Client: A lone tyrosine sits among the charged side chains of this site on a Bacillales monooxygenase.

The target sequence: MSAITINAILTAKPGKEDLLLKELQAVLEPSRAEAGCVQYVLHESMEKQGVFVFYEIWKDEEALKAHVEADHYKNYREKTADLVAERQVFRLRQI

The starting minibinder, 91 residues long: NEEEEEEEDEKSGFGINKRITVREFRKLKRRAERLKGLVGGNAELDRLLAQAREGVALYRKEDSVEHLFNVDNLFAQINRVLRRMEAEARR

Predicted starting complex, target first:
């Protein structure tokens, strides 16, 4: 069983920063409540306004799959689709 | 056929995520065509769009977190190129 770290970096469209933040904050508690969630933390960039980073740890691949299939994840993706200029996601393993 | 592809997207556990991905790719392609008309062709953009086309097709075929995130990252690379082209167009 191998934990998976996720870094998800989201850049808001100009003028959509506060709306994006609201939606990102809304997904925190439902994600943390998932049985497979070890950690789920939202950060903001200190250098670039409107850049946010989720730092997530999931128990395994099955937990991560359950997360992206969850209603709160799908809702978050749908509601942020037009707020985000750029989204980068890294699946990471500790070395 | 498109109607069959849409039905498969709806049936998968990733259905909403797949629809969002397809819509985003369509928007990127339209933006790319507009910018190529304004500032000319871009080989890096063409290569990334080809890779994204393959990535989207693979993701639509399989419910895979790896494929979902790979497409997200390709889109981010495309967006960076498009933003550079937009800046060039404003000069």
């Amino acid at each position: 069983m191998s934990a998976i770290t996720i870094n998800a970096i989201l850049t808001a469209k100009p003028g959509k920063e506060d709306l994006l933040l609201k939606e990102l904050q809304a997904v925190l508690e439902p994600s943390r409540a998932e049985a497979g969630c070890v950690q789920y933390v939202l950060h903001e960039s200190m250098e670039k306004q409107g850049v946010f980073v989720f730092y997530e740890i999931w128990k395994d691949e099955e937990a991560l799959k359950a997360h992206v299939e969850a209603d709160h994840y799908k809702n978050y993706r749908e509601k942020t689709a037009d707020l985000v200029a750029e989204r980068q996601v890294f699946r990471l393993r500790q070395i | 056929n498109e109607e069959e592809e849409e039905e498969e997207d709806e049936k998968s556990g990733f259905g909403i995520n797949k629809r969002i991905t397809v819509r985003e790719f369509r928007k990127l392609k339209r933006r790319a065509e507009r910018l190529k008309g304004l500032v000319g062709g871009n080989a890096e953009l063409d290569r990334l769009l080809a890779q994204a086309r393959e990535g989207v097709a693979l993701y639509r075929k399989e419910d895979s977190v790896e494929h979902l995130f790979n497409v997200d990252n390709l889109f981010a690379q495309i967006n960076r190129v498009l933003r550079r082209m937009e800046a060039e167009a404003r000069r």

How do they meet?

Consultant: The binder's second and fourth helices lie against a helical stretch of the target, including that tyrosine, Tyr73, and a neighboring strand. The structures are computed, so every effect on binding is a prediction rather than a measurement. Each candidate builds on the best design so far, the reference, and is compared with it.

Client: The binder's Ile20 rests against target Arg77 and Glu78. What consequence does I20F have?

Consultant: Predicted binding becomes much weaker. The ring touches only Glu78, and binder Phe14 and Asn17 lose packing, suggesting that its bulk shifts the second helix.

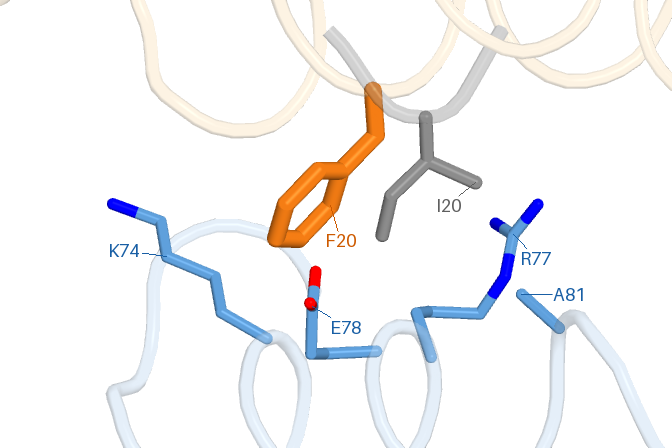
I20F beside target Arg77 and Glu78, with the old side chain gray, the new one orange and target residues blue. Throughout, dashed lines are the polar contacts of just the one model drawn; a bond that most other predictions lack is treated as absent in the text.

Client: Binder Phe14 packs against target Lys65, Val68 and Glu69, while binder Lys27 pairs with target Asp82. What is the impact of F14M with K27I?

Consultant: Predicted binding strength decreases. Neither replacement keeps a steady contact. Lost packing or the lost salt bridge could be responsible.

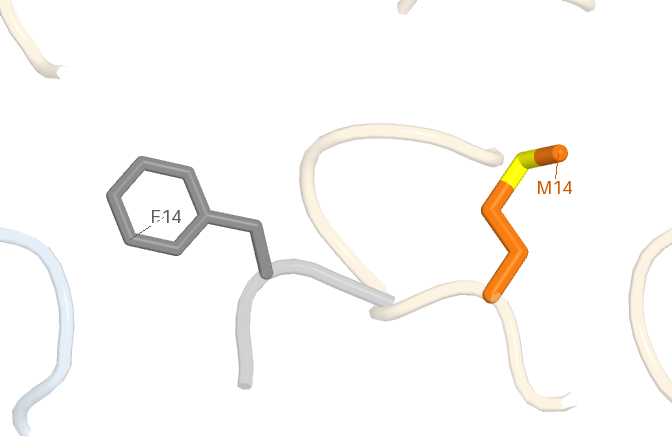
F14M, with the old binder laid onto the new pose and no target residue close enough to draw.

Client: Binder Leu68 touches target Val68, and binder Phe75 has no steady partner. How would you classify L68M with F75M?

Consultant: Affinity-enhancing, in the model, so this becomes the reference. Met68 reaches target Tyr73 as well as Val68, while Met75 still makes no steady contact. Methionine's longer reach may help, though the mutations are not separated.

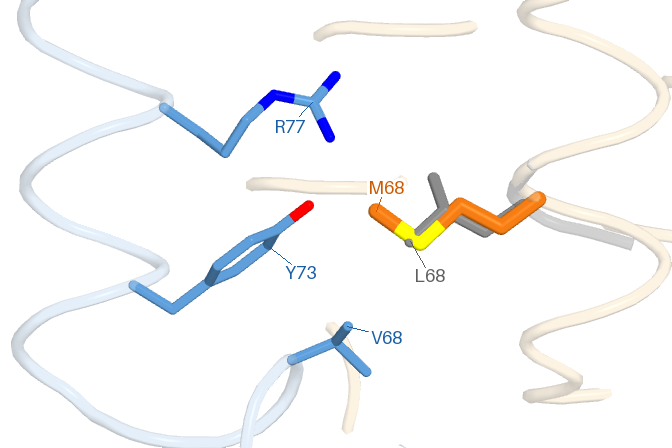
L68M near target Val68, Tyr73 and Arg77.

Client: Binder Arg83 forms a salt bridge with target Glu86. What follows from R83H?

Consultant: Predicted binding is essentially unchanged, and the reference stays. Histidine loses the bridge, which seems dispensable, perhaps because binder Arg80 also pairs with Glu86.

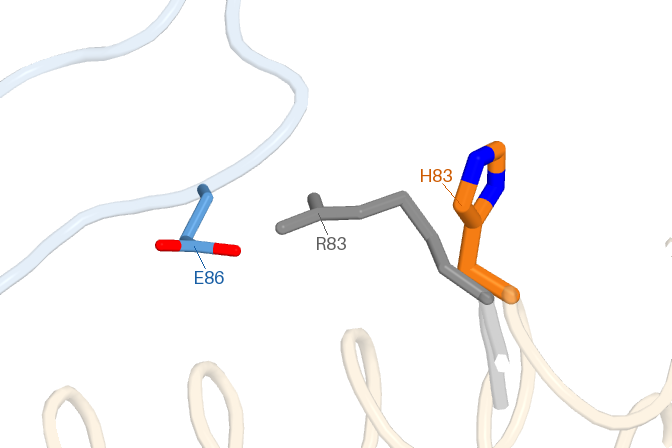
R83H near target Glu86.

Client: Binder Phe69 lies against Val89 and Arg91 on the target's strand. How does F69Q affect binding strength?

Consultant: It is predicted to fall sharply. Glutamine retains only Val89, and binder Gly13 and Phe14 lose contacts too. A broad nonpolar ring probably seats the binder better than a polar amide.

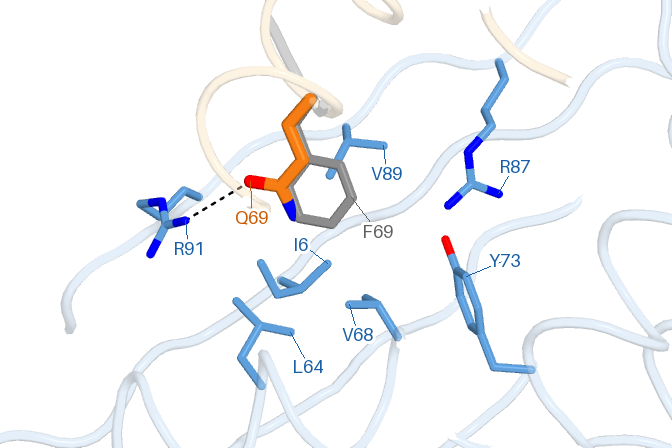
F69Q among target residues including Val68, Val89 and Arg91.

Client: Binder Ala76 nestles against target Glu86 and Gln88. Is A76K enhancing, reducing or neutral?

Consultant: Strongly affinity-reducing, by prediction. The complex cannot be placed reliably, so new contacts are unknown. Lysine plausibly needs too much room, despite the acid nearby.

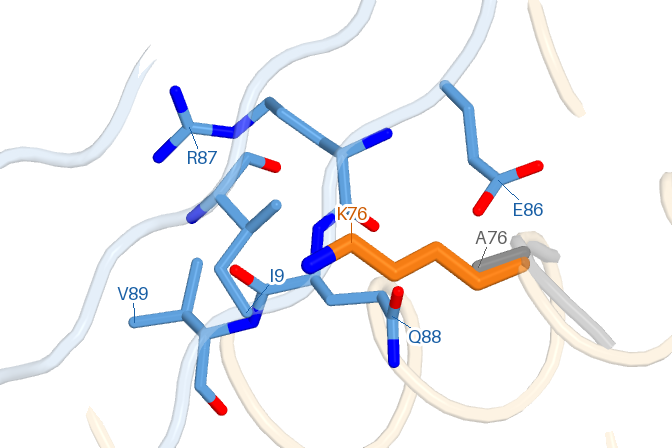
A76K laid onto the earlier design's pose, near target Glu86, Arg87 and Gln88.

Client: In the reference, binder Asn79 hydrogen-bonds to target Glu86. What does N79Q do?

Consultant: Computed binding stays about the same, so it is not kept. Glutamine bonds to the backbone of target Ala85 instead, apparently an even trade.

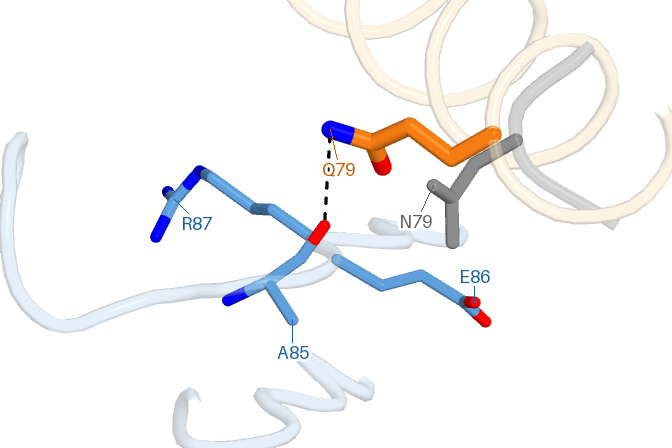
N79Q beside target Ala85, Glu86 and Arg87.

Client: Back to binder Phe14, against target Lys65, Val68 and Glu69. What is the impact of F14L?

Consultant: Predicted strength is largely unaffected, and phenylalanine stays. Leucine makes no steady contact, so the ring's packing appears optional. That casts suspicion on K27I in the earlier pair, without clearing methionine.

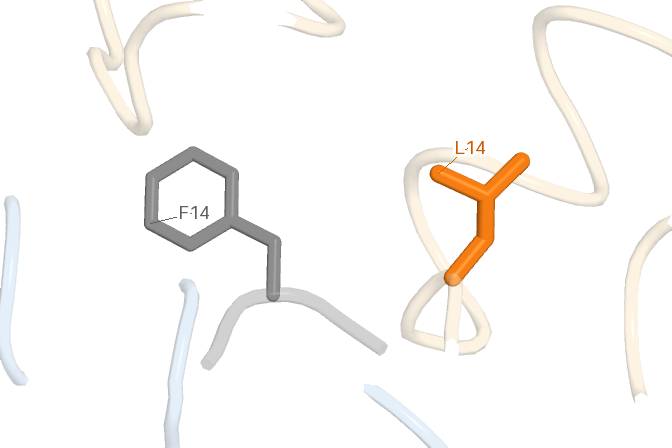
F14L, with the old binder laid onto the new pose and no target residue within drawing range.

Client: Binder Ile16 touches target Lys74, and binder Met68 touches target Val68 and Tyr73. How does I16P with M68L classify?

Consultant: As affinity-reducing in the prediction. Proline still touches Lys74, but leucine only grazes target Tyr73 and Arg77, and binder Gly13 loses its backbone bond to Lys74. Proline may distort the helix, leucine may fall short, or both.

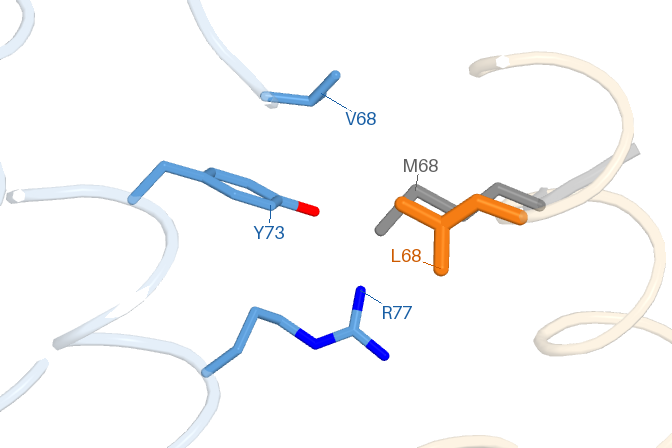
M68L near target Val68, Tyr73 and Arg77.

Client: Binder Gly15 just brushes target Lys74. What comes of G15E?

Consultant: Little change in expected binding, and the reference holds. Glutamate finds no steady partner. Nearby backbone hydrogen bonds rearrange, with gains seemingly offsetting losses.

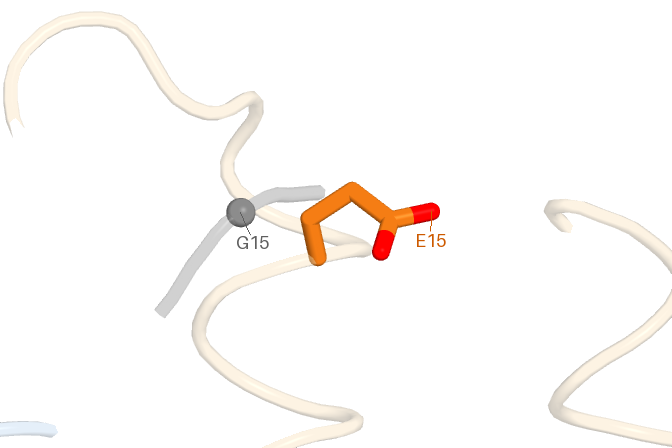
G15E, with no target residue near enough to show.

Client: Binder Ala76 and Asn79 both contact target Glu86, and the alanine also meets Gln88. What effect does A76S with N79S have?

Consultant: Modelled strength is about level, so neither is adopted. Ser76 hydrogen-bonds to Glu86, while Ser79 makes only glancing contact with target Ala85 and Glu86. Serine's small size probably lets it fit at 76.

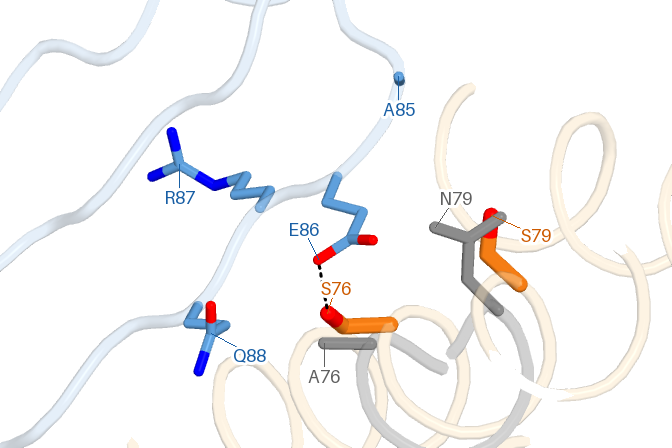
A76S and N79S along target Ala85, Glu86, Arg87 and Gln88.

Client: Binder Thr21 skims target Arg77, and binder Asp72 forms a salt bridge with target Arg87. Where does T21V with D72L fall?

Consultant: It is predicted to reduce affinity greatly, with no dependable pose to inspect. Removing an acid beside these arginines is a plausible cause, but valine may contribute.

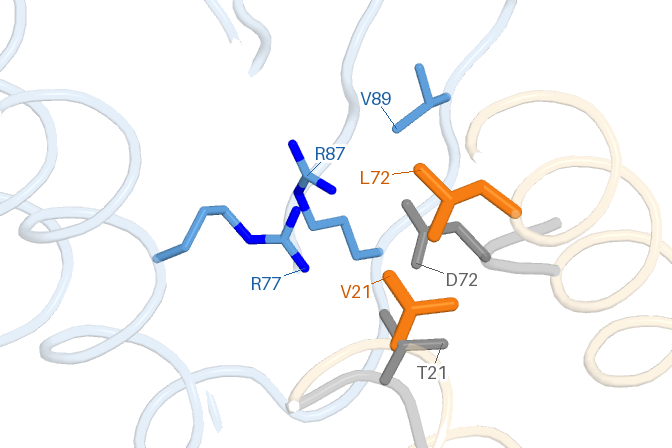
D72L and T21V with target Arg77, Arg87 and Val89.

Client: Binder Asn17 hydrogen-bonds to the backbone of target Val68 and touches Tyr73. What consequence does N17L have?

Consultant: Predicted binding becomes stronger, making this the reference. Leucine gives up the hydrogen bond but packs against target Val68, Tyr73, Lys74 and Arg77. Lysine and arginine have nonpolar stems, so this patch likely suits a hydrocarbon despite its charges. Binder Met68 loses its Tyr73 contact, which is evidently not essential here.

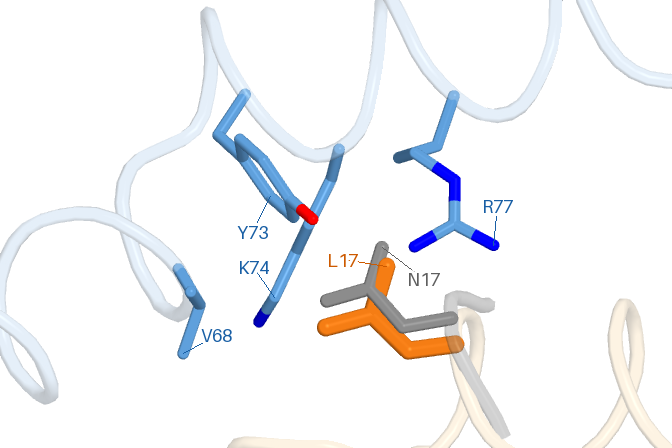
N17L among target Val68, Tyr73, Lys74 and Arg77.

Client: Binder Asn79 still bonds to target Glu86. How does N79D affect strength?

Consultant: Hardly at all in the model, and it is not carried forward. Aspartate sits against Glu86 despite their like charges, while binder Asp72 regains a bridge to target Arg77. That may compensate, or position 79 may simply matter little.

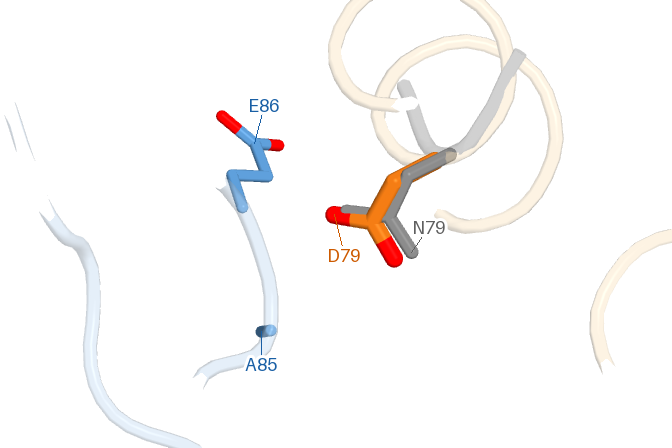
N79D beside target Ala85 and Glu86.

Client: Binder Ile20 packs against target Arg77 and Glu78, and binder Asp72 touches and pairs with target Arg87. How would you class I20E with D72Y?

Consultant: Strongly affinity-reducing, as computed. Glu20 bridges to Arg77 but loses isoleucine's packing, and Tyr72 abandons Arg87 for target Val89. Either loss could outweigh the new contacts.

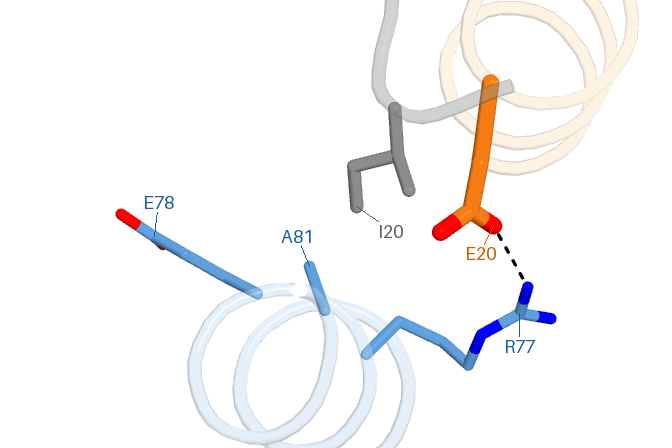
I20E near target Arg77, Glu78 and Ala81.

Client: Binder Leu17 contacts target Val68, Tyr73, Lys74 and Arg77. What happens with L17M?

Consultant: Predicted binding becomes far weaker. Methionine keeps only Tyr73 and Arg77, and binder Gly13 loses its bond to Lys74. Leucine's branched shape seems to matter beyond being nonpolar.

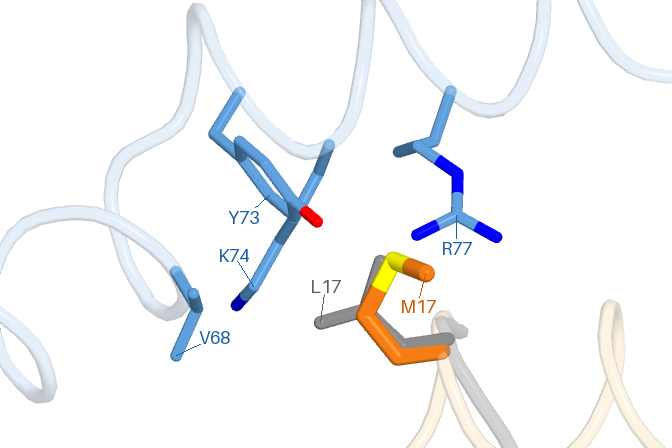
L17M among target Val68, Tyr73, Lys74 and Arg77.

Client: Binder Glu66 pairs with target Arg91, and binder Asp72 with target Arg87. What is the impact of E66L with D72E?

Consultant: Expected binding strength decreases. Leucine only brushes Arg91, while Glu72 bridges to both Arg77 and Arg87. The lost Arg91 pairing is the likelier cause, though neither mutation appears alone.

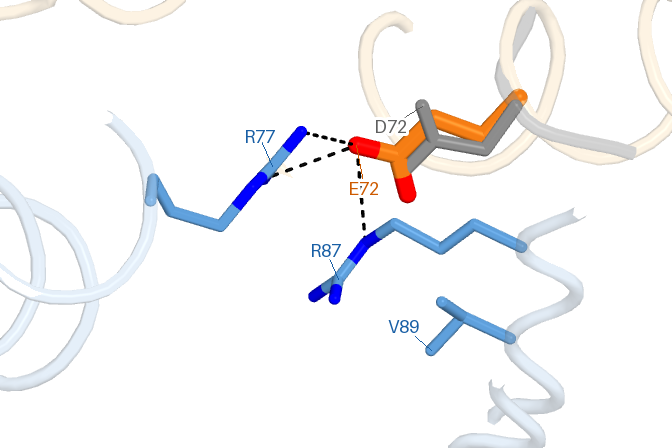
D72E near target Arg77, Arg87 and Val89.

Client: Which design is best overall?

Consultant: The one carrying N17L, L68M and F75M. Its modelled interface is confident, and its predicted binding is far better than the starting design's.

Its sequence: NEEEEEEEDEKSGFGILKRITVREFRKLKRRAERLKGLVGGNAELDRLLAQAREGVALYRKEDSVEHMFNVDNLMAQINRVLRRMEAEARR

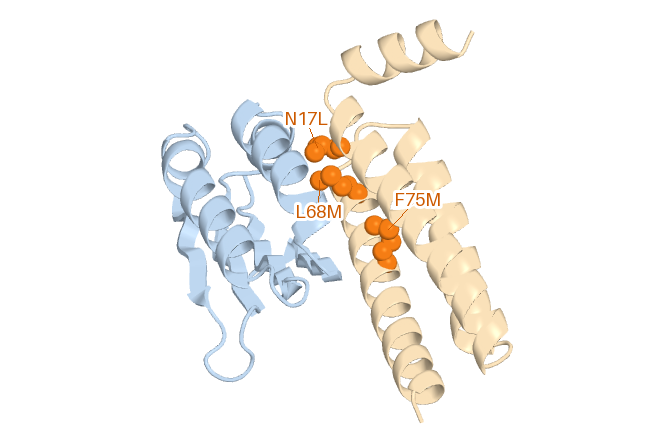
The final complex, with the target pale blue, the binder pale orange and side chains that differ from the start as orange spheres.

Client: What does this target want from a binder?

Consultant: The predictions favor well-fitted nonpolar side chains: leucine at binder position 17 against target Val68 and Tyr73, isoleucine at 20 against target Arg77 and Glu78, and phenylalanine at 69 against target Val89 and Arg91. Methionines at 68 and 75 are favored as a pair, and 76 is best kept small.

On evidence from paired mutations only, they also favor acids at binder positions 66 and 72, facing target Arg91 and Arg87, and lysine at 27, facing target Asp82. Binder positions 14, 15, 79 and 83 tolerate some change. Avoid methionine at 17, phenylalanine at 20, glutamine at 69, lysine at 76 and, less certainly, proline at 16.